Target, SEC-C domain-containing protein: MKEANLCPCGSGKMYAQCCELYHKNYNAPTCETLMRSRYSAFVFGLIDYLYETTHPSHRTKKLKEEITFTCKGLAWTKLEVLETWQGGENDKVGKVSFRASYVQDGHEGLHGEHSRFKRYGKAWMYVDGEVKGE
Starting binder, a nanobody: QVQLVQSGGGLVQAGGSLRLSCAASVRNFIFYGMGWYRQAPGKQRELVADILAPGKPDYADSGKGRFTISRDNAKNTVYLQMNRLKPEDTAVYYCHAIRRFLGFTEAWGQGTQVTVSS

Co-folded model of the target and the binder:
Amino acid sequence: MKEANLCPCGSGKMYAQCCELYHKNYNAPTCETLMRSRYSAFVFGLIDYLYETTHPSHRTKKLKEEITFTCKGLAWTKLEVLETWQGGENDKVGKVSFRASYVQDGHEGLHGEHSRFKRYGKAWMYVDGEVKGE
Amino acid sequence: QVQLVQSGGGLVQAGGSLRLSCAASVRNFIFYGMGWYRQAPGKQRELVADILAPGKPDYADSGKGRFTISRDNAKNTVYLQMNRLKPEDTAVYYCHAIRRFLGFTEAWGQGTQVTVSS
């Protein structure tokens, strides 16, 4: 079975029918969808997508370098979305709790976060988040 | 809670060298930007150098060419090598950790006195 085309976000859909739609059009309709698409963007190294979906108030001069390093430095293996607060199609703010598993140099790691999202214009943007499990 | 434990520093003659160390108590050190700041008496705290993971350094003009920041991700440690020290480098030096794009956390070390005598 050829599963190279499954979306990394864990939706069970093919990438072309899932996160790729948002990677092409920058139009994730909800916080959860944006968060899943950003996870998939980290998996595929889609630097511009990650930059452009970060709220402008958090776009530092070093952001692209940090994103690039993260995409090169580890392999994301699993995403678990745990909970959402607001962030629907008609909302202007939202939060998503998730855990993302990774491997770095043969060692397993886990990144937990309560992430905050806001619209900038019509688009959902990642703002920041509280790191969990440190 | 992120804890940053600094070591090194002390008294040195002008022209001498010192190496500052800062060990971080974190699970995922590679996600942290690390830096060194300093504060001389009567002055504001100022950046000396910072280093992104994966260790692309950036330096303030005051120490450019004399100071080197580096990090050892296996030891969760950042270093500041300070060469050709001048009396103007006398200050308390602070380690700084910050994580901005995979969540947010910021922490400061306790500070280490560096005194450069003429």

Residues are numbered sequentially along each chain shown. The target's site combines helices, strands and loops. Its helices offer a greasy patch (Phe42, Leu63, Ile67, Phe69) beside charged Lys62, Glu65 and Glu66. Its strands and loops add Leu74, Trp76, Tyr102, Gln104, His111, Val131 and the acidic Glu134. The nanobody reaches this surface with all three of its variable loops, CDR1, CDR2 and CDR3.

Everything here, structures and binding outcomes alike, comes from computer models; nothing was measured. Each design changes the parent, meaning the best design so far, by one or two mutations. Try to guess each answer before reading on.

Quick sanity check on F101K, in CDR3: gain, loss, or wash?
Prediction: Loss, and a large one; the parent stays. The binder's Phe101 packs against target residues Phe42, Leu63, Glu66, Ile67 and Thr70, and its backbone hydrogen-bonds to Tyr126. With Lys101 the model finds no reliable placement for the binder, so there are no new contacts to read. A likely reason is that a charged side chain is a poor substitute for an aromatic ring in a largely greasy pocket.

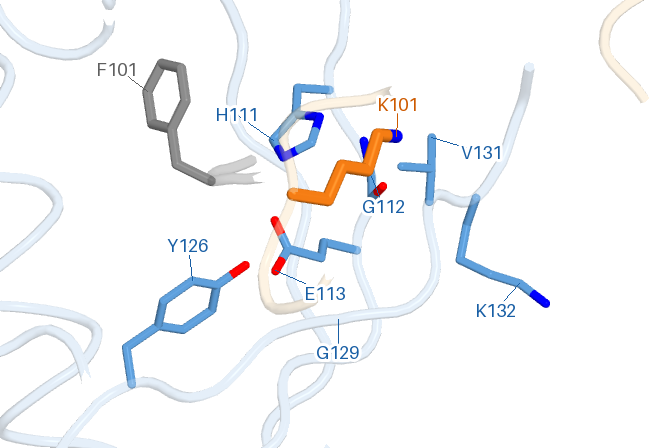
F101K laid onto the earlier design's pose, near the target's His111, Glu113, Tyr126 and Val131, with the old side chain gray, the new one orange and target residues blue. Each close-up shows one of several predicted models, with close polar atoms joined by dashes; the description keeps to bonds found in a majority of the models.

Does Y32R+A53Y, one mutation in CDR1 and one in CDR2, weaken binding?
Prediction: Yes, by a wide margin, so the parent is unchanged. Tyr32 makes only slight contact with the target's Glu134, while Ala53 sits against Phe69. The modelled pose of the double mutant can't be trusted. Bulky Tyr53 may crowd a spot that suited a tiny alanine, but the two mutations came together and the blame can't be divided.

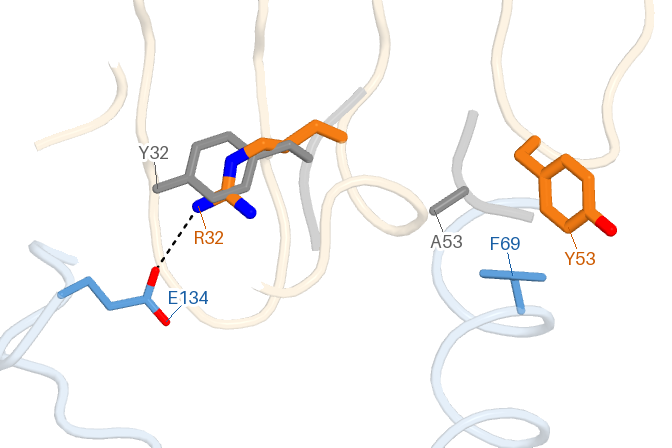
Y32R and A53Y, shown with the target's Phe69 and Glu134.

Is the P54S variant, changed in CDR2, predicted to strengthen or weaken binding to the target?
Prediction: To strengthen it, by a large margin; P54S becomes the new parent. Pro54 packs on the target's Phe69, and Ser54 does the same. The listed contacts therefore don't explain the gain. What they do show is that the small, polar serine can keep its place beside that ring.

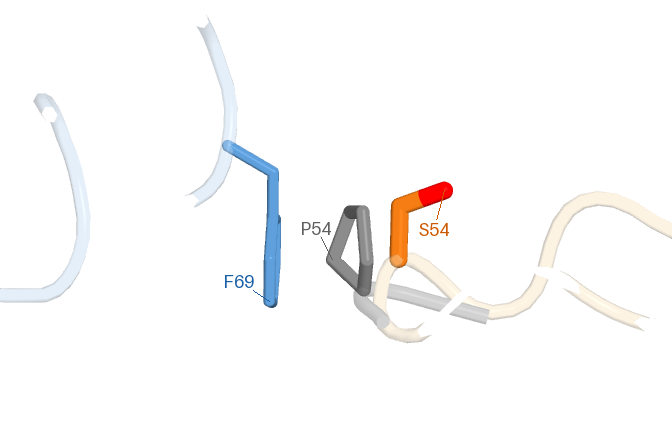
P54S beside the target's Phe69.

Claim: the K56D+R99H variant is a better binder than the parent. Agree or disagree?
Prediction: Disagree; it binds far worse, and the parent stands. In CDR2, Lys56 pairs with the target's Glu65; Asp56 puts a negative charge near that glutamate instead, though it also pairs with Lys62. In CDR3, Arg99 has a salt bridge to Glu134, a hydrogen bond to His111 and packing on Val131, of which His99 keeps only the packing. Lost charge pairing at both positions probably contributes, in unknown shares.

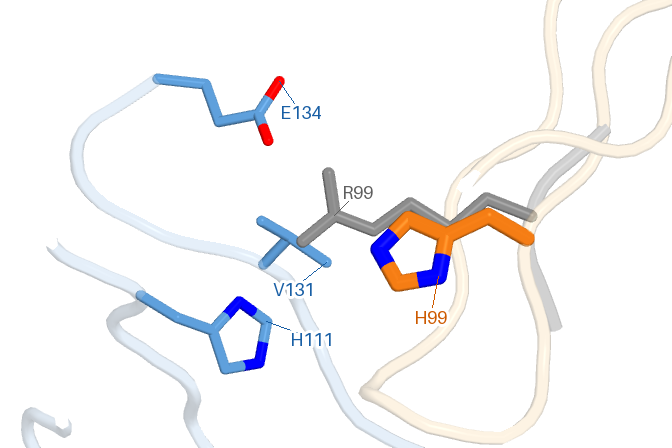
R99H, from the K56D+R99H design, near the target's His111, Val131 and Glu134.

Quick sanity check on R99K+F101Y, both in CDR3: gain, loss, or wash?
Prediction: Loss, so the parent is kept. Tyr101 holds all of Phe101's packing and adds a hydrogen bond to the target's Thr70. Lys99 keeps the salt bridge to Glu134 but gives up the hydrogen bond to His111 and the packing on Val131. The contacts point towards position 99 as the weak spot, though this pair alone can't prove it.

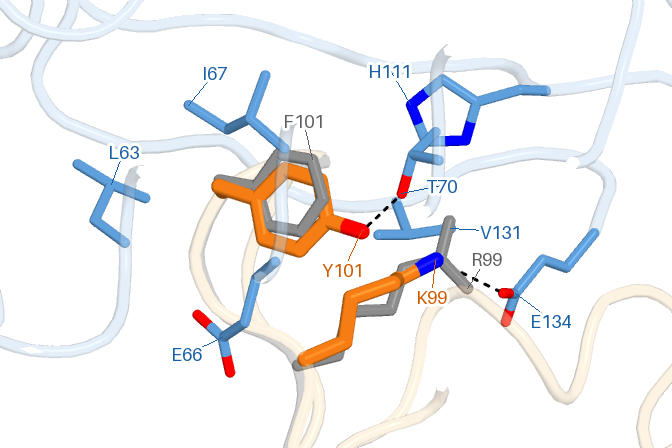
R99K and F101Y, near the target's Glu66, Ile67, Thr70, His111 and Glu134.

Does F31G, in CDR1, weaken binding?
Prediction: Yes, severely; the parent carries on. Phe31 packs on the target's Leu74 and Tyr102. Gly31 has no side chain to do so and only brushes Thr70. Contacts elsewhere fade too, including Ile30 on Gln104 and the salt bridge from Asp58 to Lys62. The simplest inference is that removing the whole side chain leaves a gap.

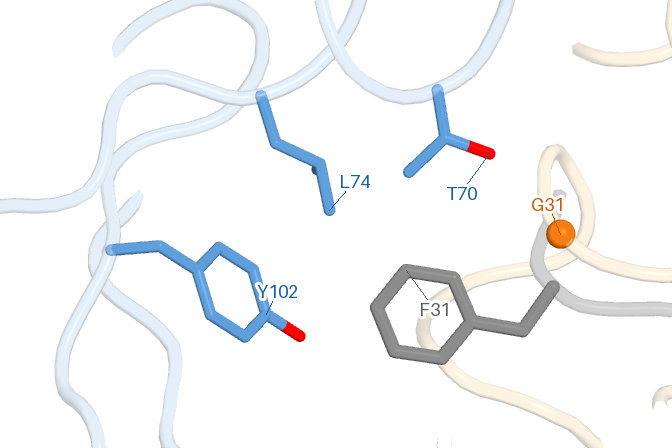
F31G, near the target's Thr70, Leu74 and Tyr102.

Is the F31W variant predicted to strengthen or weaken binding to the target?
Prediction: To weaken it, so the parent remains. Trp31 touches more of the target than Phe31 did, adding Thr70, Trp76, His111 and Glu134 to Leu74 and Tyr102. Yet Ile30 loses its packing on Gln104, Lys56 its packing on Glu65, and Arg99 its hydrogen bond to His111. Perhaps the larger ring disturbs its neighbors, so that more contact at one position doesn't mean a better interface.

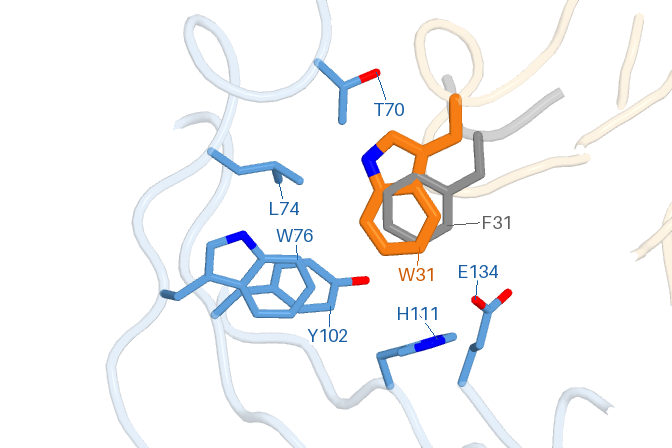
F31W, near the target's Thr70, Leu74, Trp76, Tyr102 and His111.

Claim: the F104H variant, changed in CDR3, is a better binder than the parent. Agree or disagree?
Prediction: Disagree; it's about equal, and the parent is retained. Residue 104 meets the target through a hydrogen bond between its backbone and that of Gly129. His104 keeps this bond. Since neither side chain has a listed contact of its own, swapping one ring for another plausibly matters little.

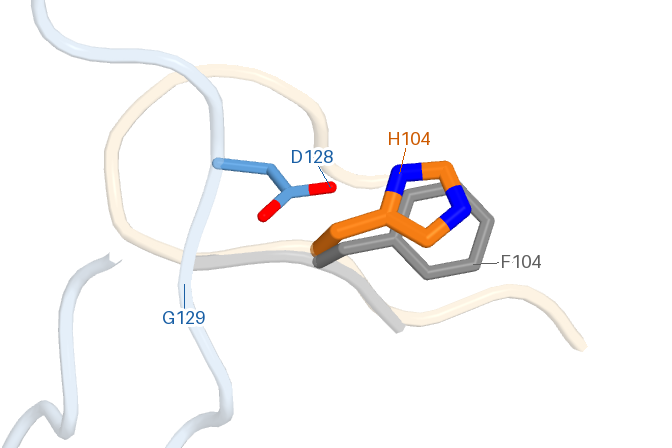
F104H, near the target's Asp128 and Gly129.

Quick sanity check on F101D: gain, loss, or wash?
Prediction: Loss; the parent holds its place. Asp101 still packs on the target's Glu66 and Ile67 and gains a hydrogen bond to Thr70, but Phe101's packing on Phe42 and Leu63 disappears. Phe31 also shifts from Tyr102 towards Phe69 and Thr70. A negative charge close to Glu66, with less greasy contact, is a reasonable explanation.

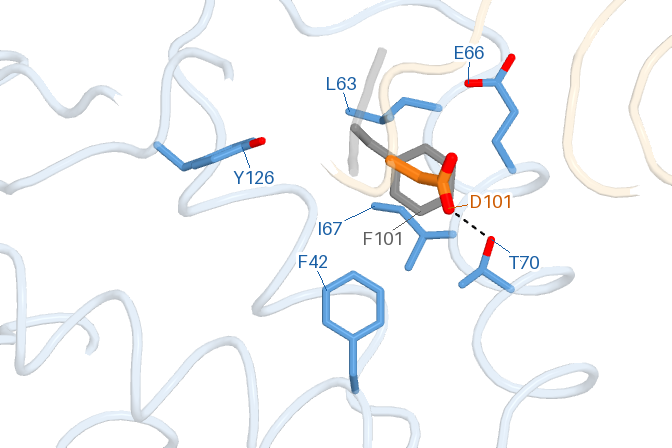
F101D, near the target's Phe42, Leu63, Glu66, Ile67 and Thr70.

Does N28Q, in CDR1, weaken binding?
Prediction: Yes, it does, and the parent is unchanged. Asn28 hydrogen-bonds to the target's Tyr102, and so does Gln28. The model even adds hydrogen bonds to Glu134 from the backbone of Arg27 and from Tyr32. The contacts thus give no reason for the loss. Glutamine is longer and more flexible than asparagine, which may cost something, but that is a guess.

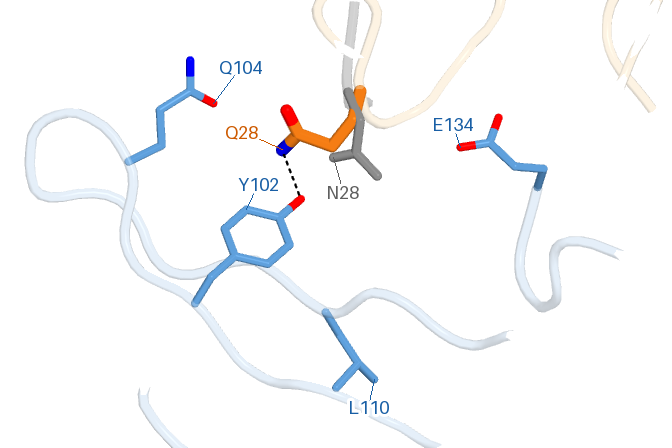
N28Q, near the target's Tyr102, Gln104, Leu110 and Glu134.

Is the D50Y+R99Q variant, changed in CDR2 and CDR3, predicted to strengthen or weaken binding to the target?
Prediction: To weaken it, and heavily, so the parent stays. Asp50 forms a salt bridge with the target's Lys62, and Arg99 forms one with Glu134. Neither tyrosine nor glutamine carries a charge to replace these. The model reaches no dependable pose, so the loss of both pairings is a plausible cause rather than an observed one, and the shares stay unknown.

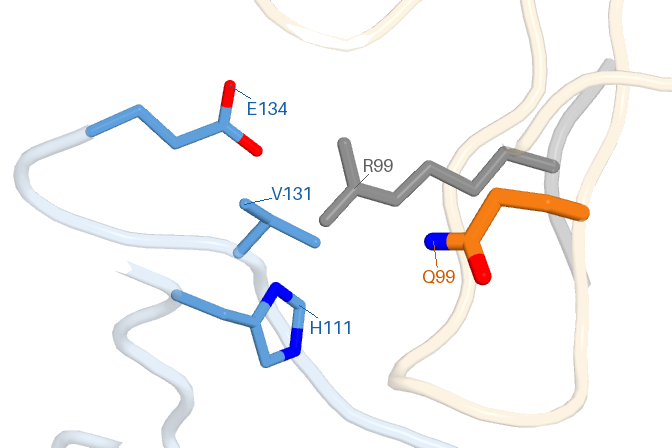
R99Q, from the D50Y+R99Q design, near the target's His111, Val131 and Glu134.

Claim: the G33R+F101H variant, changed in CDR1 and CDR3, is a better binder than the parent. Agree or disagree?
Prediction: Agree, it binds better, and it becomes the new parent. Gly33 had no lasting contact with the target. Arg33 forms a salt bridge with Glu66 and packs on Lys62, despite the like charge there. His101 gives up Phe42 and Leu63 but keeps Glu66 and Ile67 and hydrogen-bonds to Thr70. The new charge pair may well help, but the two mutations share the credit.

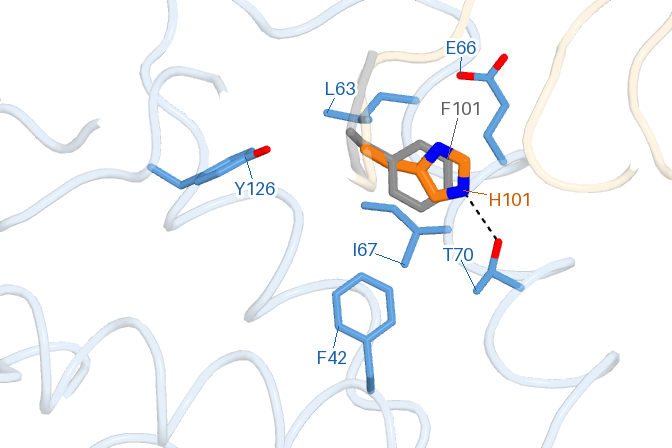
F101H, from the G33R+F101H design, near the target's Phe42, Leu63, Glu66, Ile67 and Thr70.

Quick sanity check on I30Q, in CDR1: gain, loss, or wash?
Prediction: Loss, and the parent is kept. Ile30 packs on the target's Phe69 and Gln104. Gln30 forms hydrogen bonds to Tyr102 and Gln104 but no longer touches Phe69. Arg27 also gains hydrogen bonds, to Gly133 and Glu134. Those polar additions apparently don't repay the greasy contact lost at Phe69.

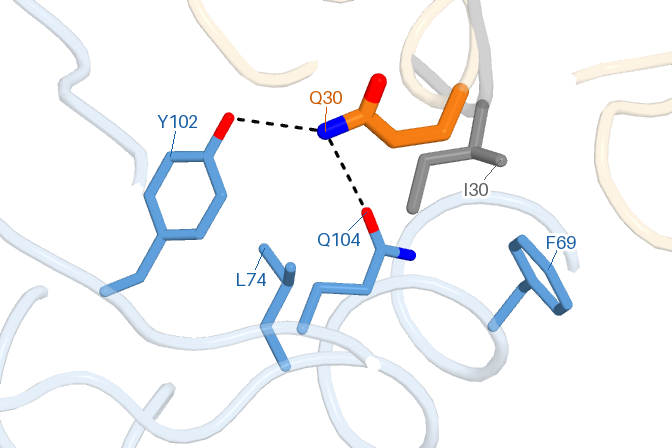
I30Q, near the target's Phe69, Leu74, Tyr102 and Gln104.

Does F31T+D50N weaken binding?
Prediction: No, binding looks unaffected, though the parent isn't replaced. Thr31 keeps packing on the target's Leu74 and picks up Thr70 while leaving Tyr102. Asn50, now uncharged, loses the salt bridge to Lys62, and Arg33 loses its contacts with Lys62 and Glu66. The contacts would suggest a loss, so they don't explain this result; one mutation could be masking the other.

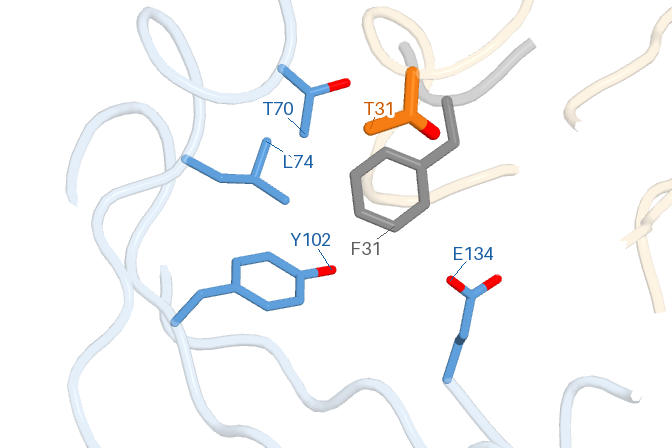
F31T, from the F31T+D50N design, near the target's Thr70, Leu74, Tyr102 and Glu134.

Is the A53T+F104L variant, changed in CDR2 and CDR3, predicted to strengthen or weaken binding to the target?
Prediction: To weaken it, by a large margin; the parent stands. Thr53 loses Ala53's steady contact with the target's Phe69, while Leu104 keeps the backbone bond to Gly129. Ile30 also leaves Phe69, and Arg99 leaves Val131. The weakened grip around Phe69 is a likely factor, but the pair can't show which mutation matters more.

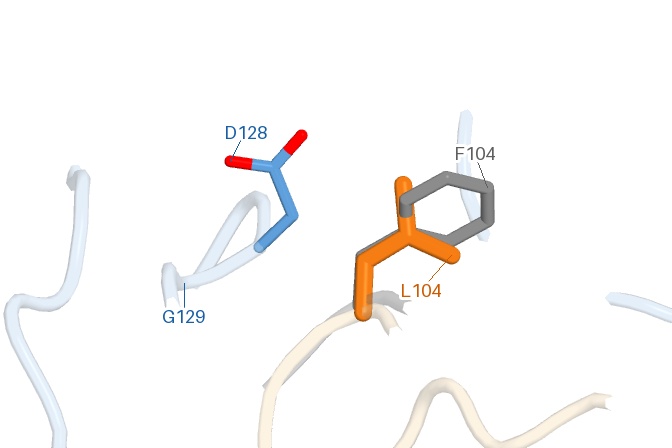
F104L, from the A53T+F104L design, near the target's Asp128 and Gly129.

Claim: the H101Y variant is a better binder than the parent. Agree or disagree?
Prediction: Disagree; it's about equal, so the parent keeps His101. Tyr101 recovers packing on the target's Phe42, Leu63 and Thr70, keeps the hydrogen bond to Thr70 and adds one to the backbone of Glu66. Meanwhile Arg33 loses its packing on Lys62. Gains in one place may be offset by that loss in another.

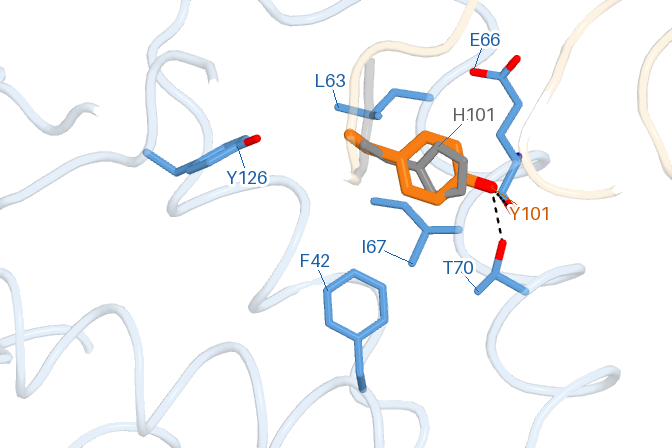
H101Y, near the target's Phe42, Leu63, Glu66, Ile67 and Thr70.

The best design overall carries P54S+G33R+F101H, and it is predicted to bind far better than the starting nanobody.

Final binder: QVQLVQSGGGLVQAGGSLRLSCAASVRNFIFYRMGWYRQAPGKQRELVADILASGKPDYADSGKGRFTISRDNAKNTVYLQMNRLKPEDTAVYYCHAIRRHLGFTEAWGQGTQVTVSS

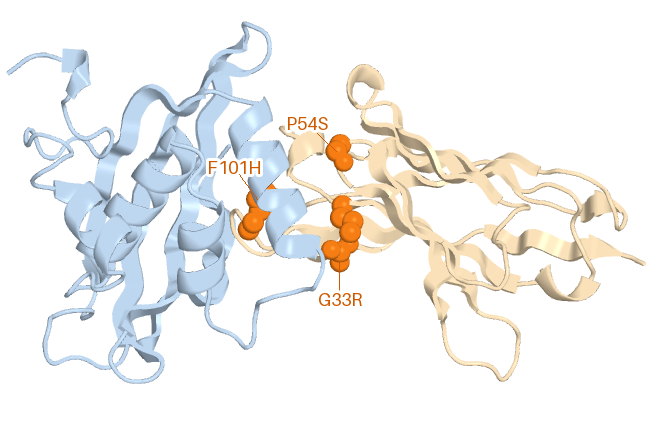
The whole final complex, with the target pale blue, the binder pale orange, and the side chains that differ from the start as orange spheres.

What does this target want from a binder? At position 101, facing Glu66, Ile67 and Thr70, the predictions favor a ring that can also hydrogen-bond: histidine and tyrosine come out about level in the final setting. Lysine and aspartate there are both predicted to lose.

Around Phe69, they favor a greasy Ile30, a small Ala53 and Ser54. Glutamine at 30 is predicted to weaken binding. Larger residues at 53 appear only in losing pairs, so that warning is tentative, and the benefit of Ser54 is clear in the ranking but unexplained by contacts.

At position 31, a medium-sized side chain seems safest. Glycine is predicted to be much too little and tryptophan worse than phenylalanine, while threonine held level alongside D50N. Asn28 is best left alone, since even glutamine is predicted to cost affinity.

Charges should complement the target's. Arg99 faces Glu134, Lys56 faces Glu65 and Arg33 faces Glu66, while Asp50 and Asp58 face Lys62. Every design that replaced Arg99 is predicted to lose, though always with a second mutation present. Asp50 is less certain, because D50N came without a loss when paired with F31T. Position 104 works through its backbone and tolerates histidine; leucine was tried only in a losing pair.

Above all, the predictions warn against putting charge into the greasy pocket at 101, and against judging a mutation by its number of new contacts.